# Mutating an antibody Fv against ribosomal protein uS8

The target was small ribosomal subunit protein uS8 from *Francisella tularensis* subsp. *tularensis*.

Target sequence: MSMQDPIADMFTRIRNGLSAEKEFVSVPFSKIKMEIANFLVNEGYIKSCSKGTTSMGHPSIEVELKYHAGAPVIEMIKRVSRPSLRIYKSHADLPKVYGGYGVAIVSTSKGLVSDRKARDLGVGGEIIGYVA

Starting Fv, numbered sequentially along each chain: VH: QVQLVQSGAEVKKPGSSVKVSCKASGYTFTDNVISWVRQAPGQGLEWMGRIFPQFGYTNYAQKFQGRVTITADKSTSTAYMELSSLRSEDTAVYYCARWVLRPGSPLLIDYWGQGTTVTVSS VL: QSVLTQPPSASGTPGQRVTISCSGSSSFMSIRLVNWYQQLPGTAPKLLIYDNNKRPRGVPDRFSGSKSGTSASLAISGLQSEDEADYYCAAAGRGGVSIVFGGGIKLTVL

Here is the predicted structure of the unmutated complex.
């Protein structure tokens, strides 16, 4: 019912899947969610992602979760911007997540980038979430 | 150099709440995690929960879900653990501990507070 | 039952080598790193061994750790009277956000 924030739903599915030690989770497909999944692969937080289909025939994102030494590689994943309250920061105001150990997912004019890359490019944007 | 200094001992009645503080120094408070562990008299160590102070993100052990609240005040580098609906079984020494984030090995407590004795007497 | 099992006590005499064990199921232990904590009487625990076999700075090399199959071991060579303490093994819990401790083992130095 509550698909008012599909990105928060994606993060919750990932978090719940990690807590249950699942190998994969299925997320309803959208373009932005696929971009986020690819970002997470590129930053090393998940093993892989691919397009799939739910049991009802709807498009999905199949996220292969990543673990090390019995623990999820993603220790924290948090939704920041919400549809009702979007959070934007200039490149200078982007926070370091755990002093740089984690990343912020920043939606910019140049696409989804990490807080580090956004600072290097001199661009700000919407903070989608934090992951560590 | 790293220090975690906890508030003093408390005596509580059943049904009440206790709030224990843990002041961190000697490191960047927001770059690490604080965990809470308790030890009943003559018993072992029991993990209660953790907080990521930078953004207030928490995880709680199932046993304490609904009774424990962990918070942090970044401006004072202080974490708090509040346990409600106290029972005699909650009599224990309560420790805060630093949970170190490190590449490749993410699950390590490396420094402990001195402990806070909470006695719940009926 | 405890996820990590330790005997309740052990003993030795000064100068001896003692080995303290910690065991769990194959599905739990085979993929996890084990840490060890020393708790001297009346004090907070202190990190002794991490990631199965690594010593933090300041821990004497007479303390060593290992893990094989379903069991982790802490060995103490050249036992000293100040080694009398409780020793806990620890590992990540299921789902990875919690820490599971063994029940602890009281080491007595005779």
């Amino acid at each position: 019912m509550s698909m008012q924030d599909p990105i928060a739903d994606m993060f919750t599915r990932i978090r719940n899947g990690l807590s249950a030690e699942k190998e994969f989770v299925s997320v309803p497909f959208s373009k932005i969610k696929m971009e986020i999944a690819n970002f997470l692969v590129n930053e090393g937080y998940i093993k892989s992602c691919s397009k799939g289909t739910t049991s009802m025939g709807h498009p999905s994102i199949e996220v292969e979760l990543k673990y090390h030494a019995g623990a999820p590689v993603i220790e924290m994943i948090k939704r920041v911007s919400r549809p009702s309250l979007r959070i934007y920061k200039s490149h200078a105001d982007l926070p370091k997540v755990y002093g740089g150990y984690g990343v912020a997912i920043v939606s910019t004019s140049k696409g989804l980038v990490s807080d580090r890359k956004a600072r290097d490019l001199g661009v700000g944007g919407e903070i989608i979430g934090y992951v560590a | 150099q790293v220090q975690l200094v906890q508030s003093g001992a408390e005596v509580k009645k059943p049904g009440s709440s206790v709030k224990v503080s843990c002041k961190a120094s000697g490191y960047t408070f927001t770059d690490n995690v604080i965990s809470w562990v308790r030890q009943a008299p003559g018993q072992g160590l029991e993990w209660m929960g953790r907080i990521f102070p930078q953004f207030g993100y928490t995880n709680y052990a199932q046993k304490f879900q609904g009774r424990v609240t962990i918070t942090a005040d970044k401006s004072t580098s202080t974490a708090y653990m509040e346990l409600s609906s106290l029972r005699s079984e909650d009599t224990a020494v309560y420790y805060c501990a630093r949970w170190v984030l490190r590449p490749g090995s993410p699950l390590l407590i490396d420094y402990w507070g001195q402990g806070t004795t909470v006695t719940v007497s009926s | 039952q405890s996820v990590l099992t330790q005997p309740p006590s052990a003993s030795g005499t000064p100068g001896q080598r003692v080995t303290i064990s910690c065991s769990g199921s194959s599905s739990f232990m085979s993929i996890r790193l084990v840490n060890w904590y020393q708790q001297l009487p009346g004090t907070a625990p202190k990190l002794l061994i991490y990631d199965n076999n690594k010593r933090p700075r300041g821990v004497p090399d007479r303390f060593s750790g290992s893990k094989s199959g379903t069991s982790a071991s802490l060995a103490i060579s050249g036992l000293q009277s100040e080694d009398e303490a409780d020793y806990y093994c620890a590992a990540a819990g299921r789902g990875g956000v919690s820490i599971v401790f063994g029940g602890g083992i009281k080491l007595t130095v005779l």

All structures and binding outcomes here were predicted by computation rather than measured.

## 1. Heavy F52W

The first mutant carried heavy F52W, and predicted binding dropped. In CDR-H2, the phenylalanine had rested against target E75, M76 and Y98. Tryptophan kept these partners and also reached target Y101 and A132, but heavy R50 lost its salt bridge to target E75, and heavy F55 and P103 lost packing. The larger ring probably gained its contacts at its neighbours' expense. The starting design remained the incumbent.

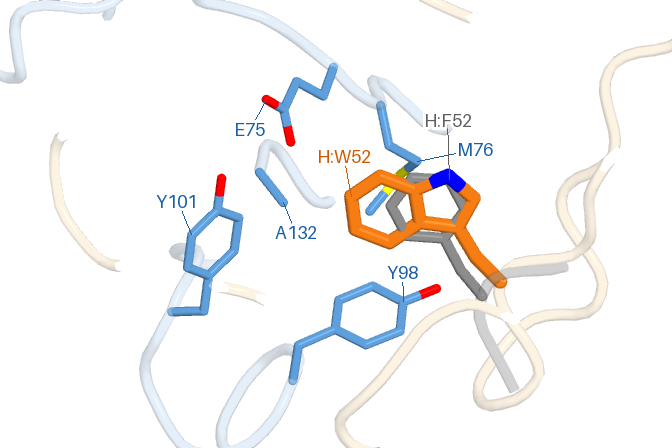
Heavy F52W is shown with the old side chain gray, the new one orange, and target E75, M76, Y98, Y101 and A132 blue. Throughout, dashed lines are the polar contacts of just the one model drawn; some don't hold up in repeat predictions, and the text doesn't count them.

## 2. Heavy F52M

Heavy F52M was predicted to strengthen binding greatly. Methionine gave up target E75, stayed against M76 and Y98, and added a backbone hydrogen bond to Y98. Heavy F55 gained a similar bond and contact with target M76, although light R94 lost its salt bridge to target E21. A flexible hydrophobic side chain may have let CDR-H2 settle better than a rigid ring did. This mutant became the incumbent.

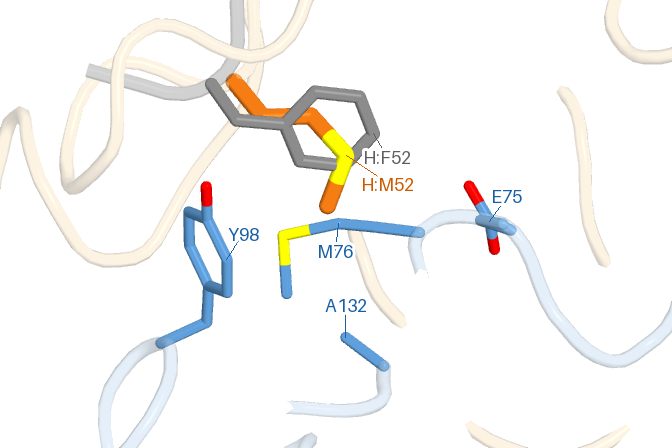
Heavy F52M is shown with target E75, M76, Y98 and A132.

## 3. Light R32H

The model placed light R32H far below the incumbent. This CDR-L1 arginine had formed a salt bridge with target E21 and lain against A69 and G70. Histidine, shorter and mostly neutral, engaged only target G70, adding a hydrogen bond to its backbone. Light R94 regained its bridge to target E21, but apparently could not compensate.

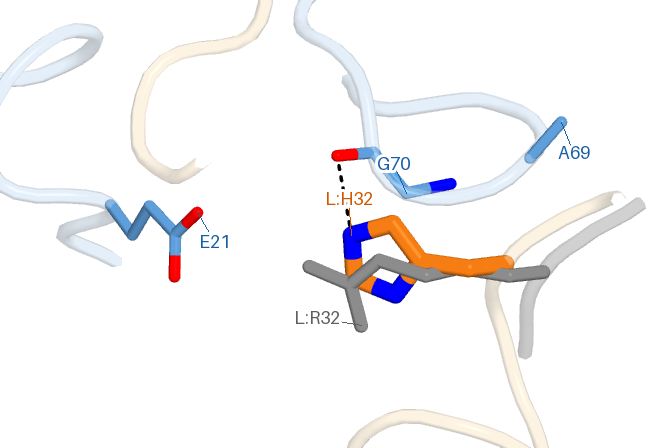
Light R32H is shown with target E21, A69 and G70.

## 4. Heavy Q54V

In predicted binding, heavy Q54V was a large step backward. The CDR-H2 glutamine had hydrogen-bonded to the backbone of target K96 and Y98, which a valine side chain cannot do. Losing those bonds is a plausible cause, but the mutant could not be placed reliably on the target.

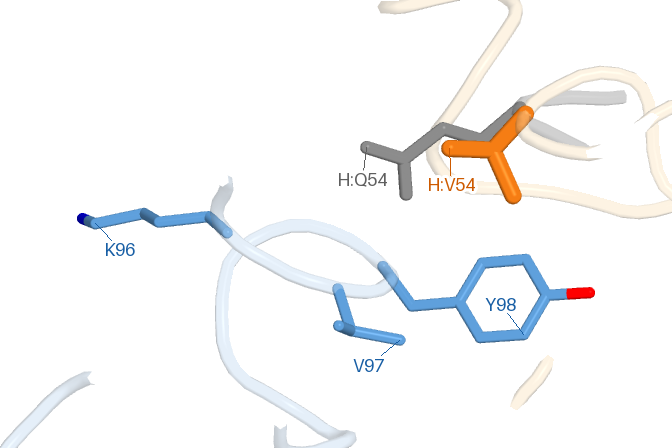
Heavy Q54V is shown with target K96, V97 and Y98.

## 5. Heavy T30M/P106W and light R94Y

Heavy T30M/P106W with light R94Y was expected to leave the Fv binding about as tightly. Heavy position 30 only grazed target Y98 with either side chain. In CDR-H3, proline had touched target A69 and A71, whereas tryptophan covered H68, A71, V73 and E75 and hydrogen-bonded to E75. Light Y94 moved against target E21, while heavy G104 lost its bond to target H68. The broader contact brought no net benefit, and none of these mutations was kept.

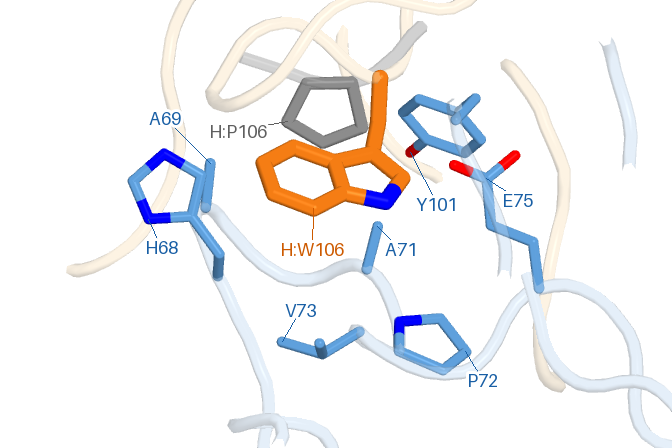
Heavy P106W is shown with target residues including H68, A69, A71, V73 and E75.

## 6. Light I31T

With light I31T, the modelled Fv held the target about as firmly. The CDR-L1 isoleucine had leaned on target G70; the smaller threonine only brushed A69 and G70, and light R32 slipped off target A69. This packing seemed to contribute little, and the incumbent stood.

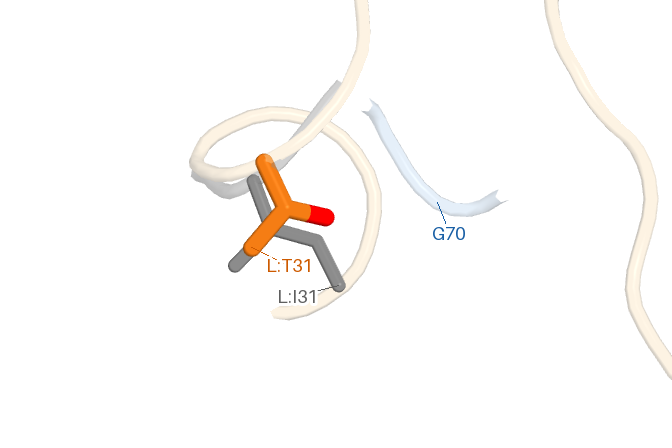
Light I31T is shown with target G70.

## 7. Light A92S

Light A92S came next, and predicted binding fell sharply. Both residues at this CDR-L3 position merely skimmed target A69, G70 and A71, so local contacts did not explain the fall. Elsewhere, heavy F55 lost its packing against target M76 and K78, and its backbone hydrogen bond moved from Y98 to K78. How an added hydroxyl could cause that shift was unclear.

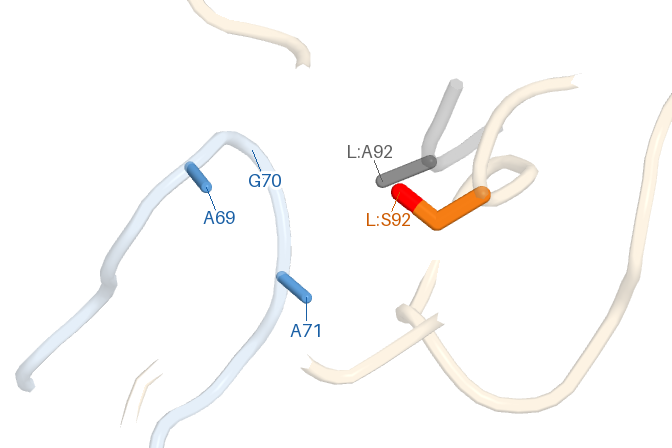
Light A92S is shown with target A69, G70 and A71.

## 8. Heavy G104H and light I31Y/G95L

Heavy G104H with light I31Y/G95L was predicted to weaken binding greatly. In the incumbent, the backbones of heavy G104 and light G95 hydrogen-bonded to target H68 and E21, respectively, and light I31 touched target G70. The mutant gave no trustworthy complex. Bulky replacements for glycine may have strained or crowded the CDR3 loops, but no single mutation could be blamed.

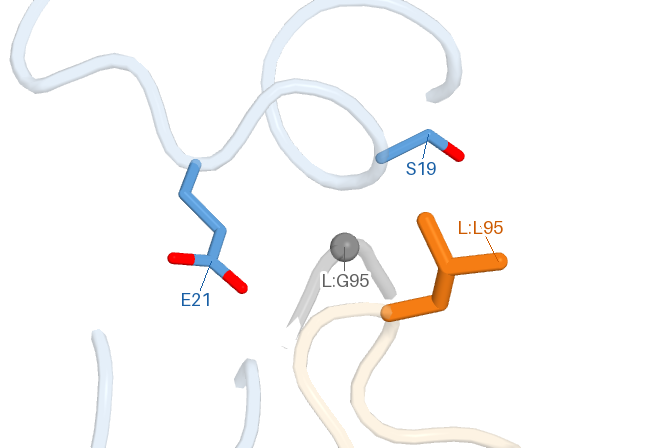
Light G95L is shown with target S19 and E21.

## 9. Heavy M52A

The prediction put heavy M52A far below the incumbent. The mutant's position on the target was too uncertain to read contacts from. Alanine is nonpolar, but its methyl group was probably too short to fill the space that methionine had occupied against target M76 and Y98.

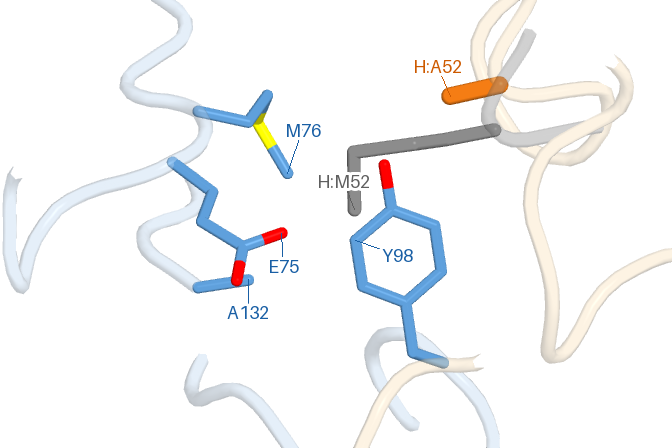
Heavy M52A is shown with target E75, M76, Y98 and A132.

## 10. Heavy M52D

For computed binding, heavy M52D was a major setback. Aspartate still touched and hydrogen-bonded to target Y98 but no longer reached M76. Heavy R50 lost its salt bridge to target E75, and heavy F55 its bond to target Y98. A carboxylate likely suited neither the hydrophobic surface nor the nearby negative charge of target E75.

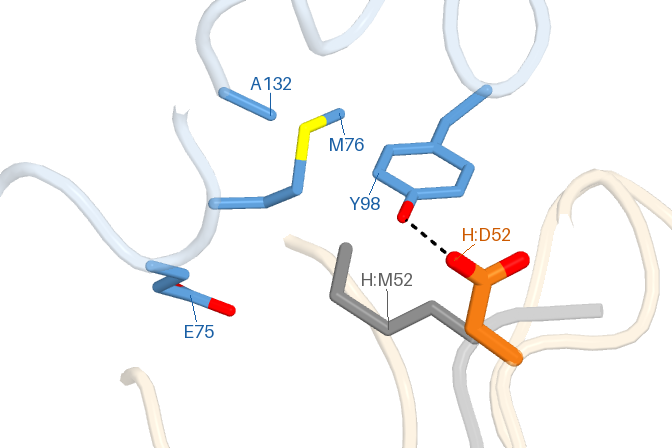
Heavy M52D is shown with target E75, M76, Y98 and A132.

## 11. Heavy V100E

Heavy V100E was expected to leave the Fv binding slightly more tightly. Neither valine nor glutamate at this CDR-H3 position made lasting contact with the target, so the interface offered no explanation for the small gain. The mutant became the incumbent, carrying heavy F52M/V100E.

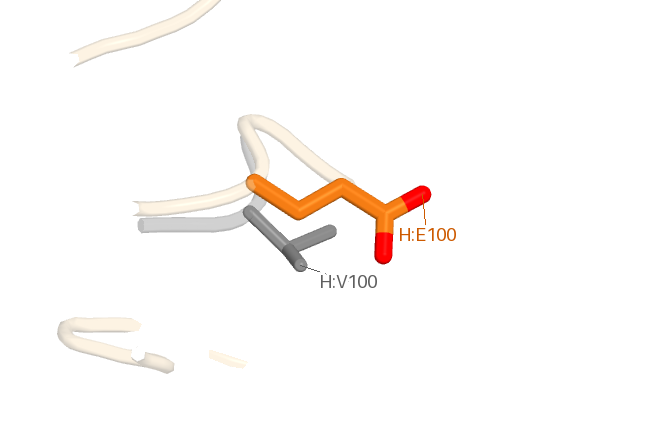
Heavy V100E is shown with no target residue near enough to draw.

## 12. Light I31K

With light I31K, the Fv held the target about as firmly in the model. Isoleucine only skirted target A69 and G70 in this incumbent, whereas lysine bonded to G70 backbone to backbone, an interaction that made no use of its charge. Heavy W99 gained contact with target E75 and light G96 with target S19, while heavy D31 lost packing against target G99. The mutation was not retained.

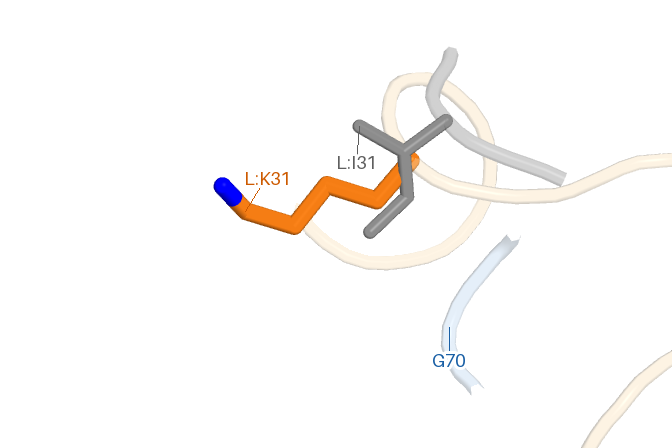
Light I31K is shown with target G70.

## 13. Heavy D31N/L108V and light A92R

Heavy D31N/L108V was tried with light A92R, and predicted binding rose. In CDR-H1, asparagine preserved aspartate's contact with target Y98 and its hydrogen bond to the G99 backbone, though not its packing against G99. Heavy position 108 had no consistent target partner before or after.

Light A92 had by now come to rest against target G70 and A71. Arginine retained A71 and formed a salt bridge with target E75, which also paired with heavy R50. This added charge pair could explain the gain, but the mutations were not separated. All three entered the new incumbent.

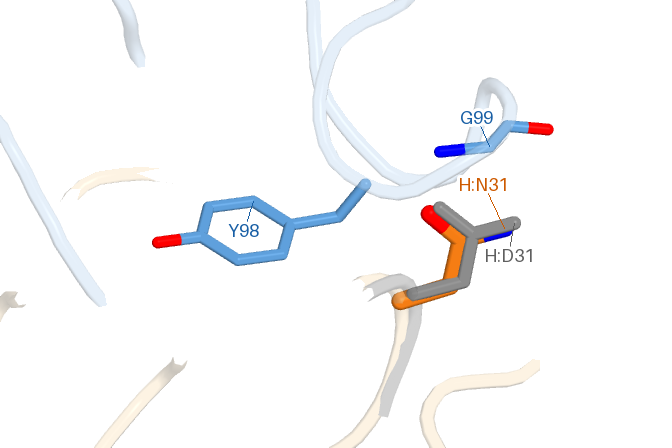
Heavy D31N is shown with target Y98 and G99.

## 14. Heavy R102K

Heavy R102K was predicted to weaken binding. Both side chains are positive, and both made only glancing contact from CDR-H3 with target Y101. Light R92 came away from target A71, while heavy W99 met target E75. The cost may have been indirect, since the mutated residue's own contacts did not account for it.

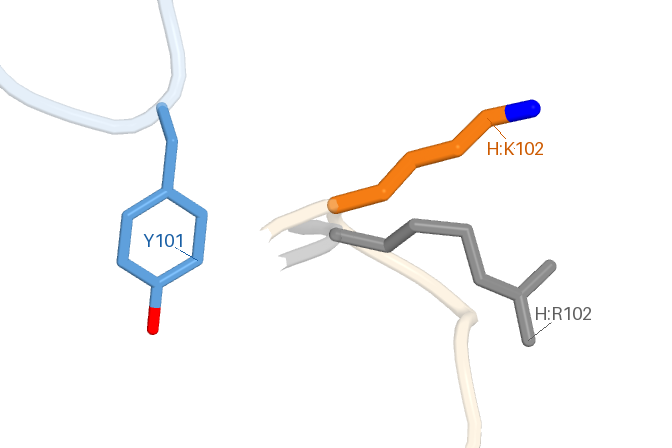
Heavy R102K is shown with target Y101.

## 15. Light R92L

Modelling ranked light R92L far below the incumbent. Leucine lost the salt bridge to target E75 and scarcely reached A71. Hydrogen bonds from heavy R50 to the target E75 backbone and from heavy Y57 to target R15 also disappeared. This single change suggested that arginine's reach and charge mattered here, without showing how much of the earlier joint gain it had supplied.

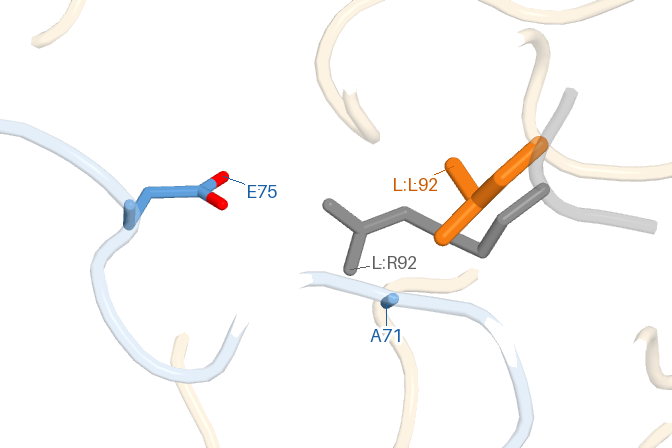
Light R92L is shown with target A71 and E75.

## The final design and what the target favors

The best design was mutant 13, which carried heavy D31N/F52M/V100E/L108V and light A92R and was predicted to bind far better than the starting Fv, with a confidently modelled interface.

Final sequence: VH: QVQLVQSGAEVKKPGSSVKVSCKASGYTFTNNVISWVRQAPGQGLEWMGRIMPQFGYTNYAQKFQGRVTITADKSTSTAYMELSSLRSEDTAVYYCARWELRPGSPLVIDYWGQGTTVTVSS VL: QSVLTQPPSASGTPGQRVTISCSGSSSFMSIRLVNWYQQLPGTAPKLLIYDNNKRPRGVPDRFSGSKSGTSASLAISGLQSEDEADYYCAARGRGGVSIVFGGGIKLTVL

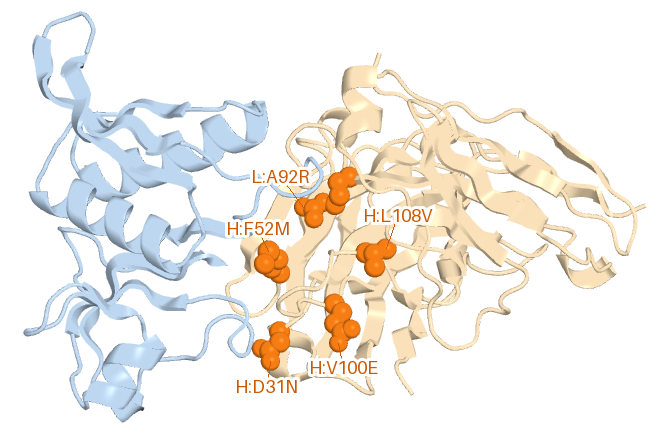
The final complex is shown with the target pale blue, the Fv pale orange, and side chains that differ from the start as orange spheres.

The predictions favor a flexible, medium-sized hydrophobic residue at heavy 52, against target M76 and Y98: methionine outperformed phenylalanine, tryptophan, alanine and aspartate. Beside it, they favor a side chain such as heavy Q54 that can hydrogen-bond to the target backbone. Heavy N31, F55 and L101 complete the modelled packing around target Y98.

At the target's acidic residues, the predictions favor long, positive side chains, with light R32 facing target E21 and light R92 joining heavy R50 at target E75. Light 31 is more permissive, accepting threonine or lysine. The models argue against shortening or neutralizing light R32 and R92, exchanging heavy R102 for lysine, or adding bulk at heavy G104, light I31 and light G95 together. Extra contact alone is a poor guide, as neither tryptophan mutant improved predicted binding.